# Mutating a helical minibinder against a biotin carboxyl carrier protein

The target, from the biotin carboxyl carrier protein of Saccharopolyspora acetyl-CoA carboxylase: MSTVEAHVPGVFYRRPSPDAAPFIEAGSVVEAGQTIALIEIMKTFNEVKADKSCRVSKILLDDGDEVDVGQTMFEVDEP

The starting 68-residue minibinder: SYEIERLVKELRRVAGDDFEEAFREIVEIVIKQIRKGVPEKYIVEFIRNMIKKMRKEKREREARRRHQ

Co-folded model of the target and the binder:
């Protein structure tokens, strides 16, 4: 089990827009470079990307949640 | 902290007059993170990321000017 931490502080979003489906769900397998969340800071959306192939086992935040830099957002397993 | 102060000074130099407002907003965020007790290594990484983004933005603005 590994974790994914926020690289910037801000407001966490699971989806690209309010009307869209989430980028991923718990259990999703993702590729390196795949966007898995957004963090809004200073009116700019920053993509959270997987740095390697992995399975997302837990998503610890929801849309609109505040996140601090270094805070764990996801738990991941090796593929 | 010495490393945070050094990086904020570098950010100031990169920002110049053109990005003064962005500089101030980033410093306010850094102060809030320090007050929340965020470990220094994450604050350092955040400031380094902001410097990188600002340099990219300046390069892109310069590129647009040259295509006029």
């Amino acid at each position: 089990m590994s974790t994914v931490e926020a690289h910037v502080p801000g407001v966490f979003y699971r989806r690209p827009s309010p009307d869209a489906a989430p980028f991923i769900e718990a259990g999703s397998v993702v590729e390196a470079g795949q966007t898995i969340a957004l963090i809004e800071i200073m009116k700019t959306f920053n993509e959270v990307k997987a740095d390697k192939s992995c399975r997302v086992s837990k998503i610890l935040l929801d849309d609109g949640d505040e996140v601090d830099v270094g805070q764990t957002m996801f738990e991941v397993d090796e593929p | 902290s010495y490393e945070i102060e050094r990086l904020v000074k570098e950010l100031r130099r990169v920002a110049g007059d053109d990005f003064e407002e962005a500089f101030r907003e980033i410093v306010e965020i850094v102060i809030k993170q320090i007050r929340k007790g965020v470990p220094e290594k994450y604050i350092v990484e955040f400031i380094r990321n902001m410097i990188k983004k600002m340099r990219k933005e300046k390069r892109e603005r310069e590129a647009r000017r040259r295509h006029q």

The target site combined strand residues Glu5, Ile41, Thr44 and Asn46 with loop residues His7, Val8, Pro9, Met42, Asp68, Val69 and Gly70, offering hydrophobic, polar and acidic groups. All structures and binding effects here were computed, so they are plausible estimates rather than measurements.

## Gln33Leu + Lys36Thr + Asn49Ile

Given Gln33Leu + Lys36Thr + Asn49Ile, the binder was predicted to bind worse than the start, which remained the working design. The mutations made helices 2 and 3 less polar, but neither sequence docked convincingly, leaving no contacts to interpret.

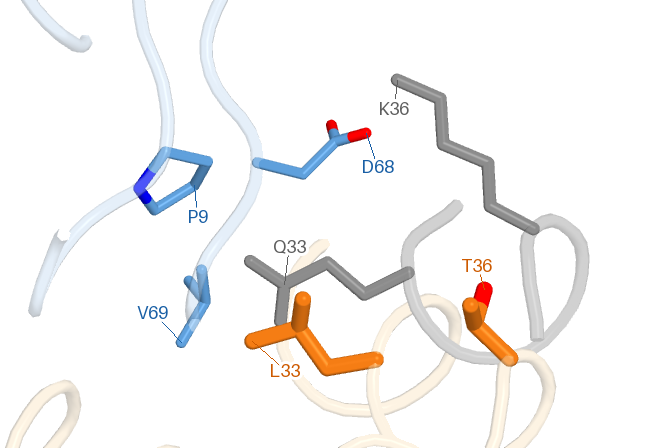
Gln33Leu + Lys36Thr, with old side chains gray, new ones orange, and target Pro9, Asp68 and Val69 blue. Each close-up shows one of several predicted models, with close polar atoms joined by dashes; the text goes by what most predictions agree on, which may be fewer bonds.

## Ile26Glu + Gln33Leu

Relative to the working design, Ile26Glu + Gln33Leu lowered the expected affinity. Helix 2 exchanged a hydrophobic side chain for an acid, and an amide for a hydrophobic one. Placement on the target stayed too uncertain to suggest a cause.

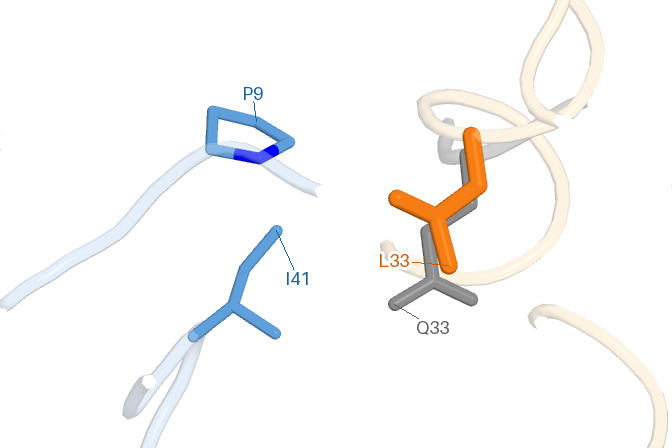
Gln33Leu with target Pro9 and Ile41, the old binder superimposed on the new pose.

## Glu25Leu + Met50Thr + Lys53Arg

With Glu25Leu + Met50Thr + Lys53Arg in place, the modelled binder underperformed the working design. Helix 2 lost an acid, while helix 3 traded methionine for a smaller polar residue and kept its charge. No reliable binding mode emerged.

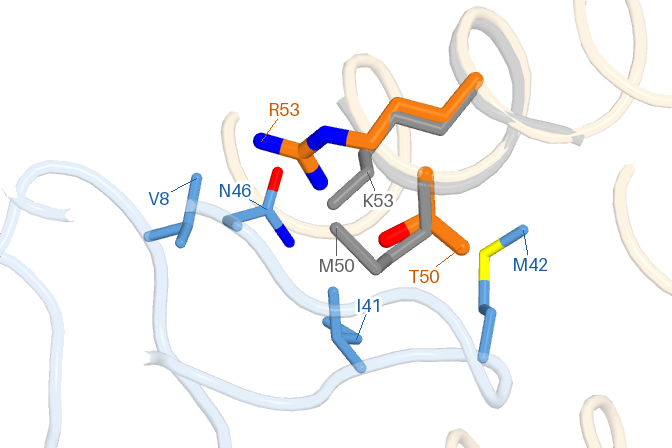
Met50Thr + Lys53Arg with target Val8, Ile41, Met42 and Asn46, the old binder overlaid on the new pose.

## Gln33Arg + Asn49Tyr

The Gln33Arg + Asn49Tyr candidate, modelled with the target, seemed a weaker binder. Bulkier side chains replaced amides on helices 2 and 3 without defining an interface, and the starting sequence was retained.

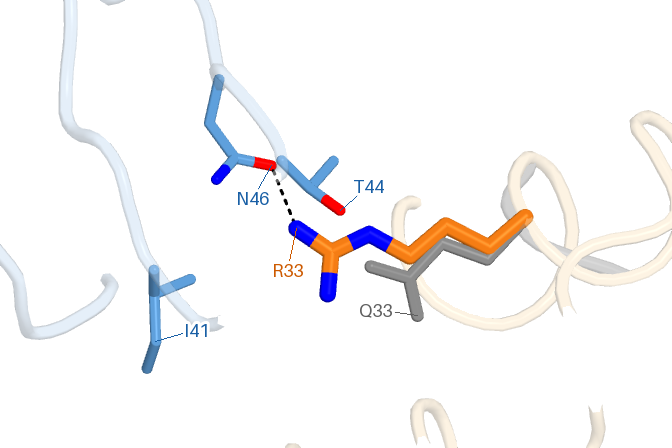
Gln33Arg with target Ile41, Thr44 and Asn46, the old binder superimposed on the new pose.

## Ala22Lys + Met54Val

Once given Ala22Lys + Met54Val, the binder was predicted to bind better and became the working design. It now docked in a defined way through helices 2 and 3. Yet neither Lys22 on helix 2 nor Val54 on helix 3 touched the target consistently, so their contacts did not explain the gain.

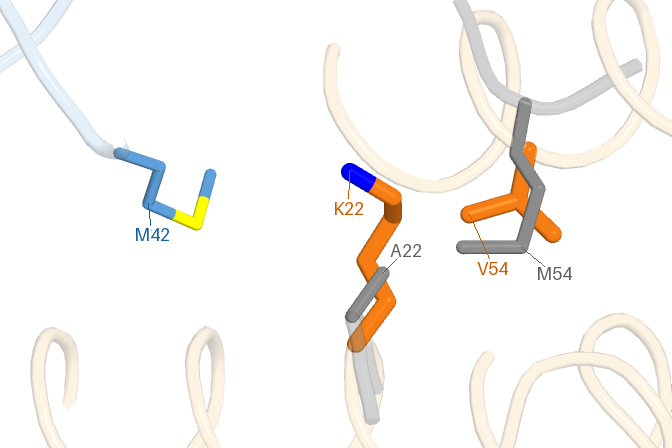
Ala22Lys + Met54Val with target Met42.

## Val38Ile + Phe46Asp

Against the working design, Val38Ile + Phe46Asp was computed to bind far worse. The binder's loop residue Val38 had rested against target Asp68 and Val69, and Phe46 on helix 3 had covered target Val8, Pro9 and Ile41. The candidate no longer docked reliably. Burying a carboxylate on that hydrophobic patch was probably costly, although the larger loop residue may have contributed.

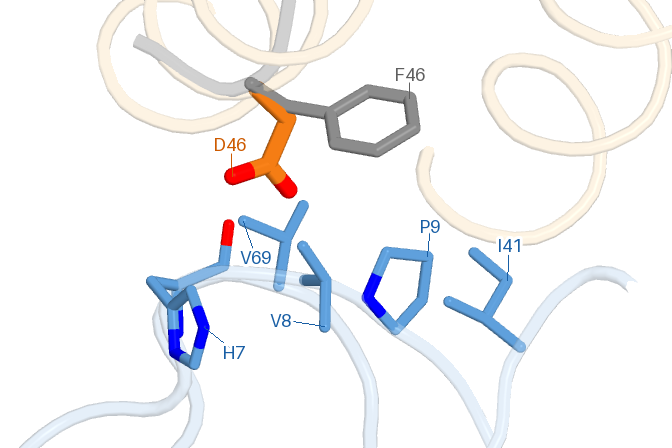
Phe46Asp overlaid on the earlier pose, with target His7, Val8, Pro9, Ile41 and Val69.

## Ile29Asp + Gln33Glu + Lys36Arg

Carrying Ile29Asp + Gln33Glu + Lys36Arg, the binder fell far below the working design in predicted binding. Along helix 2, Ile29 had contacted target Pro9, Ile41 and Met42, Gln33 had hydrogen-bonded to target Asp68 and the Val69 backbone, and Lys36 had formed a salt bridge with that same aspartate. The defined pose was lost, plausibly because one new acid faced hydrophobic surface and the other faced a like charge.

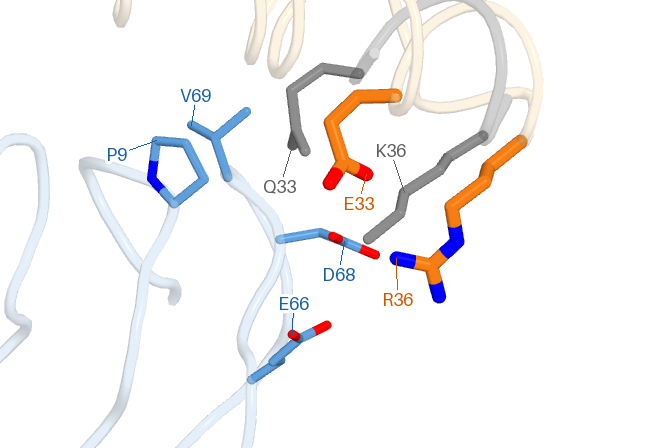
Gln33Glu + Lys36Arg overlaid on the earlier pose, with target Pro9, Glu66, Asp68 and Val69.

## Tyr42Lys + Asn49Ile

Modelled in the complex, Tyr42Lys + Asn49Ile looked stronger, and both helix 3 mutations were carried forward. Tyr42 had lain against target Val69 and Gly70; lysine kept the valine contact and added a salt bridge to target Glu5. Asn49 had only grazed target His7, whereas isoleucine packed against both His7 and Val8. Either gain could have outweighed the lost contact between binder Val38 and target Asp68. Asn49Ile had also appeared in the unsuccessful first candidate, so it did not guarantee improvement.

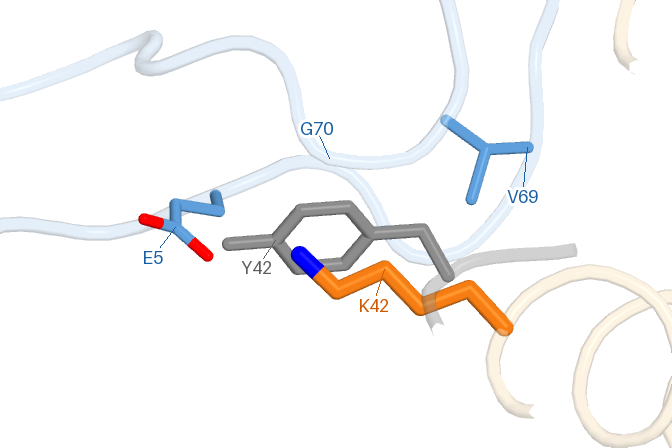
Tyr42Lys with target Glu5, Val69 and Gly70.

## Tyr2Glu + Arg48Glu + Lys53Gln

On receiving Tyr2Glu + Arg48Glu + Lys53Gln, the binder was expected to bind better and became the working design. Positions 2 (helix 1) and 48 (helix 3) had no lasting target contact before or after. Lys53 had hydrogen-bonded to target Asn46, while Gln53 merely brushed target Thr44, and binder Glu25 lost its packing against target Met42. These losses left the improvement unexplained.

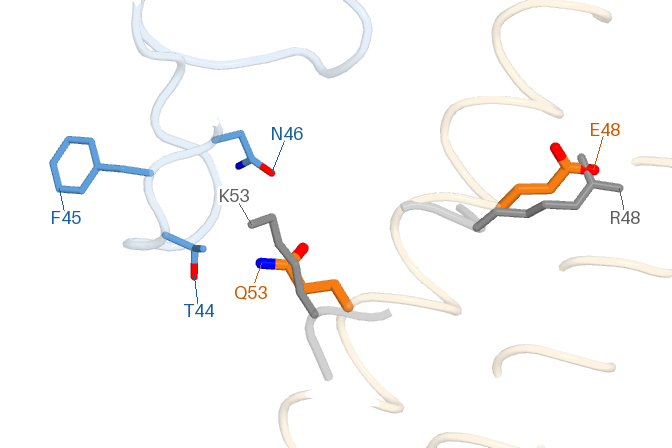
Arg48Glu + Lys53Gln with target Thr44, Phe45 and Asn46.

## Gln33Ile + Lys36Glu + Glu57Lys

Compared with the working design, Gln33Ile + Lys36Glu + Glu57Lys had much weaker predicted binding and no dependable pose. An isoleucine side chain could not reproduce Gln33's hydrogen bonds to target Asp68 and Val69, and Glu36 presumably repelled the aspartate that Lys36 had paired with. Glu57 on helix 3 had only skimmed target Thr44, making it a less likely cause.

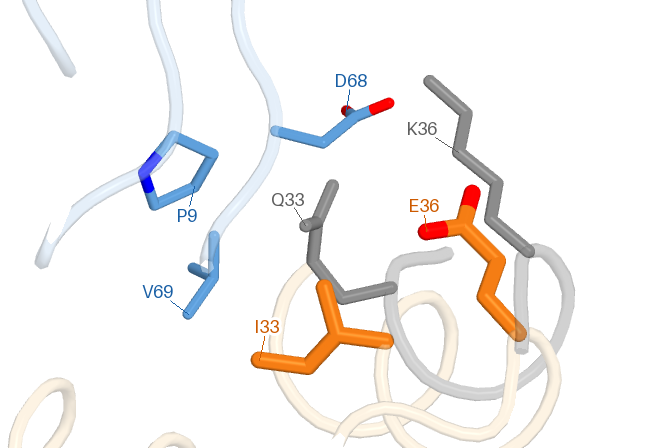
Gln33Ile + Lys36Glu with target Pro9, Asp68 and Val69.

## Gln33Met + Lys42Tyr + Gln53Lys

With Gln33Met + Lys42Tyr + Gln53Lys, the modelled binder greatly underperformed the working design, and its placement became uncertain. Tyr42 removed the charge that had paired with target Glu5, but Tyr42 and Lys53 had both belonged to an earlier design that docked. Suspicion therefore fell mainly on Met33, similar to glutamine in size but lacking the amide that bonded to target Asp68 and Val69.

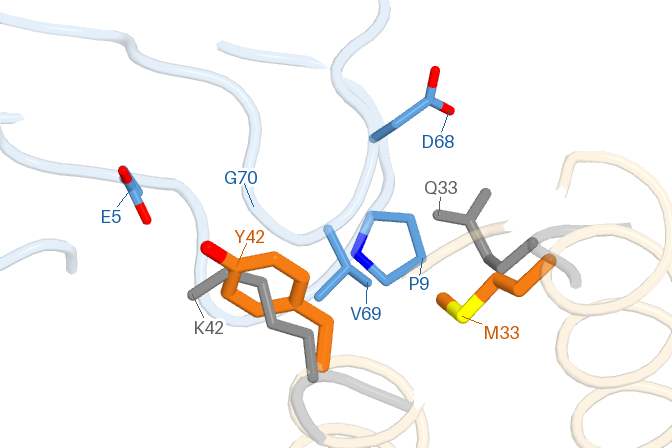
Gln33Met + Lys42Tyr overlaid on the earlier pose, with target Glu5, Pro9, Asp68, Val69 and Gly70.

## Ile29Leu + Phe46Tyr + Ile49Val

The Ile29Leu + Phe46Tyr + Ile49Val candidate was modelled as a far weaker binder, without a settled pose. Ile29 had packed against target Ile41 and Met42, Phe46 against target Val8, Pro9, Ile41 and Val69, and Ile49 against target His7 and Val8. Shifting a branch, adding a hydroxyl and removing a carbon were conservative changes, so their combined cost suggested a close steric fit or an unsatisfied buried hydroxyl.

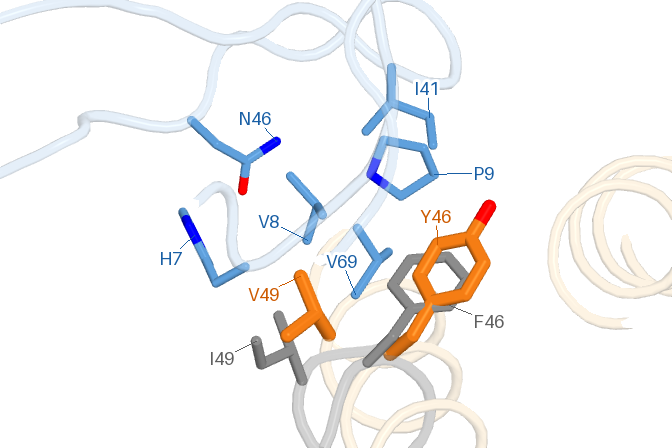
Phe46Tyr + Ile49Val with target His7, Val8, Pro9, Ile41, Asn46 and Val69.

## Phe23Ala + Glu28Arg + Lys52Glu

Given Phe23Ala + Glu28Arg + Lys52Glu, the binder gained predicted affinity, and all three mutations were kept. Positions 23 and 28 on helix 2 and 52 on helix 3 made no persistent target contact in either design. Binder Glu25 regained its packing against target Met42, perhaps through a small adjustment of the helices.

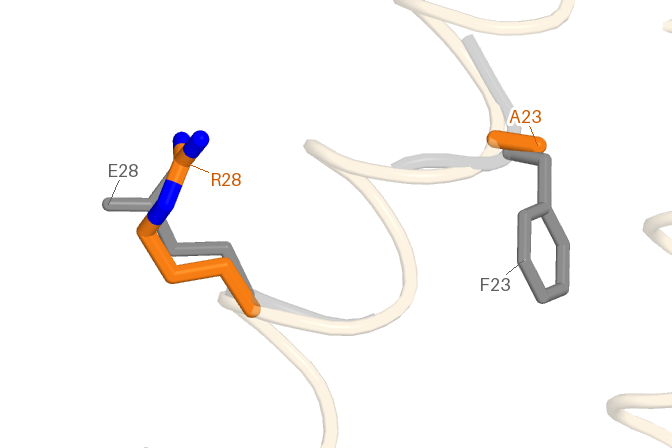
Phe23Ala + Glu28Arg, with no target residue near enough to draw.

## Val8Ile + Lys32Arg + Ile43Val

Relative to the working design, Val8Ile + Lys32Arg + Ile43Val was predicted to bind about equally and was not adopted. These mutations, one in each binder helix, preserved side-chain character at positions that engaged the target neither before nor after.

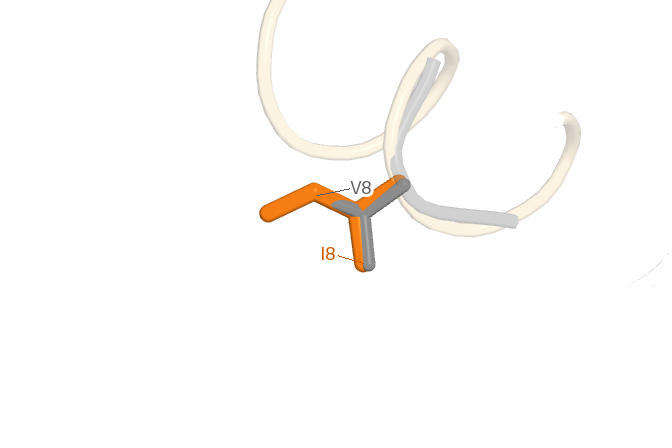
Binder Val8Ile, with no target residue nearby.

## Lys9Arg + Pro39Glu + Val44Ala

With Lys9Arg + Pro39Glu + Val44Ala in place, computed binding roughly matched the working design, which was retained. Old and new residues, in helix 1, a loop and helix 3 respectively, all lacked stable target contacts, which probably explained the tolerance.

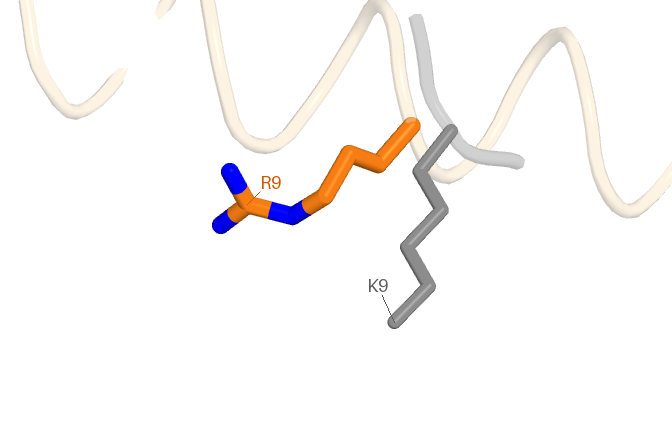
Binder Lys9Arg, with no target residue in range.

## Glu3Arg + Lys56Glu

The modelled Glu3Arg + Lys56Glu candidate seemed essentially unchanged as a binder and was not kept. The opposing charge reversals on helices 1 and 3 preserved net charge, and neither position held a target contact in either form.

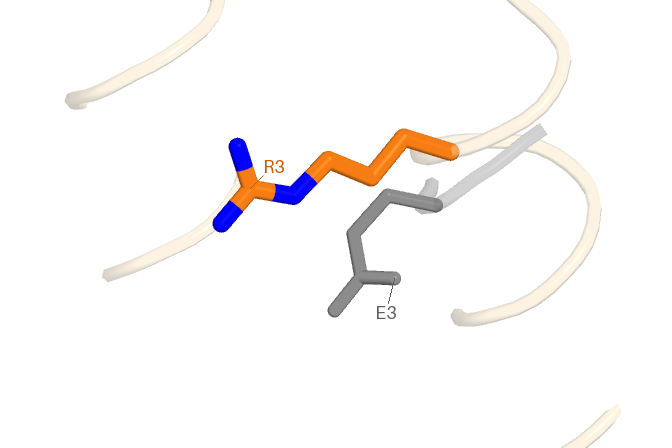
Glu3Arg, with no target residue close by.

## The final design and what the target wants

The best design came from the Phe23Ala + Glu28Arg + Lys52Glu candidate: SEEIERLVKELRRVAGDDFEEKAREIVRIVIKQIRKGVPEKKIVEFIEIMIEQVRKEKREREARRRHQ

It also carried Ala22Lys + Met54Val, Tyr42Lys + Asn49Ile and Tyr2Glu + Arg48Glu + Lys53Gln. It was predicted to bind far better than the start, through a confidently modelled interface.

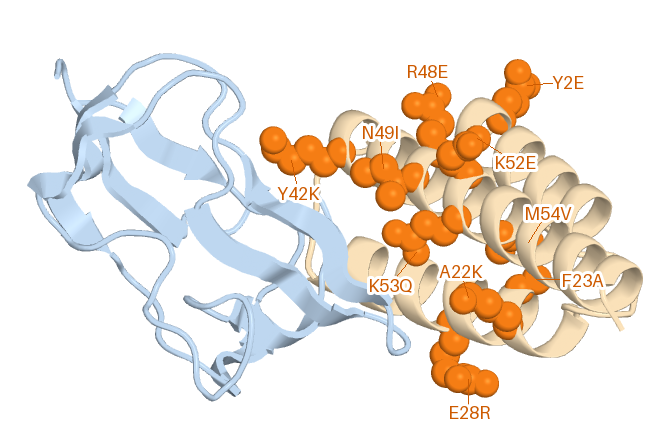
The final complex, with the target pale blue, the binder pale orange and side chains differing from the start as orange spheres.

The predictions favored a hydrophobic centre on the binder: Phe46 over target Val8, Pro9, Ile41 and Val69, flanked by Ile29 against target Ile41 and Met42 and Ile49 against target His7 and Val8. Binder Lys22, Glu25 and Ile26 also gathered around target Met42, while binder Val38 met target Val69.

Around that centre, they favored an amide at binder position 33 to bond with target Asp68 and the Val69 backbone, and lysines at 36 and 42 to pair with target Asp68 and Glu5, respectively. In the final model, binder Gln53 also hydrogen-bonded to target Asn46.

They argued against acids at binder positions 29, 36 and 46, against reshaping the hydrophobic centre even conservatively, and against replacing Gln33, since every candidate that did so fared worse. Because mutations always came in groups, these preferences remained inferences about individual residues.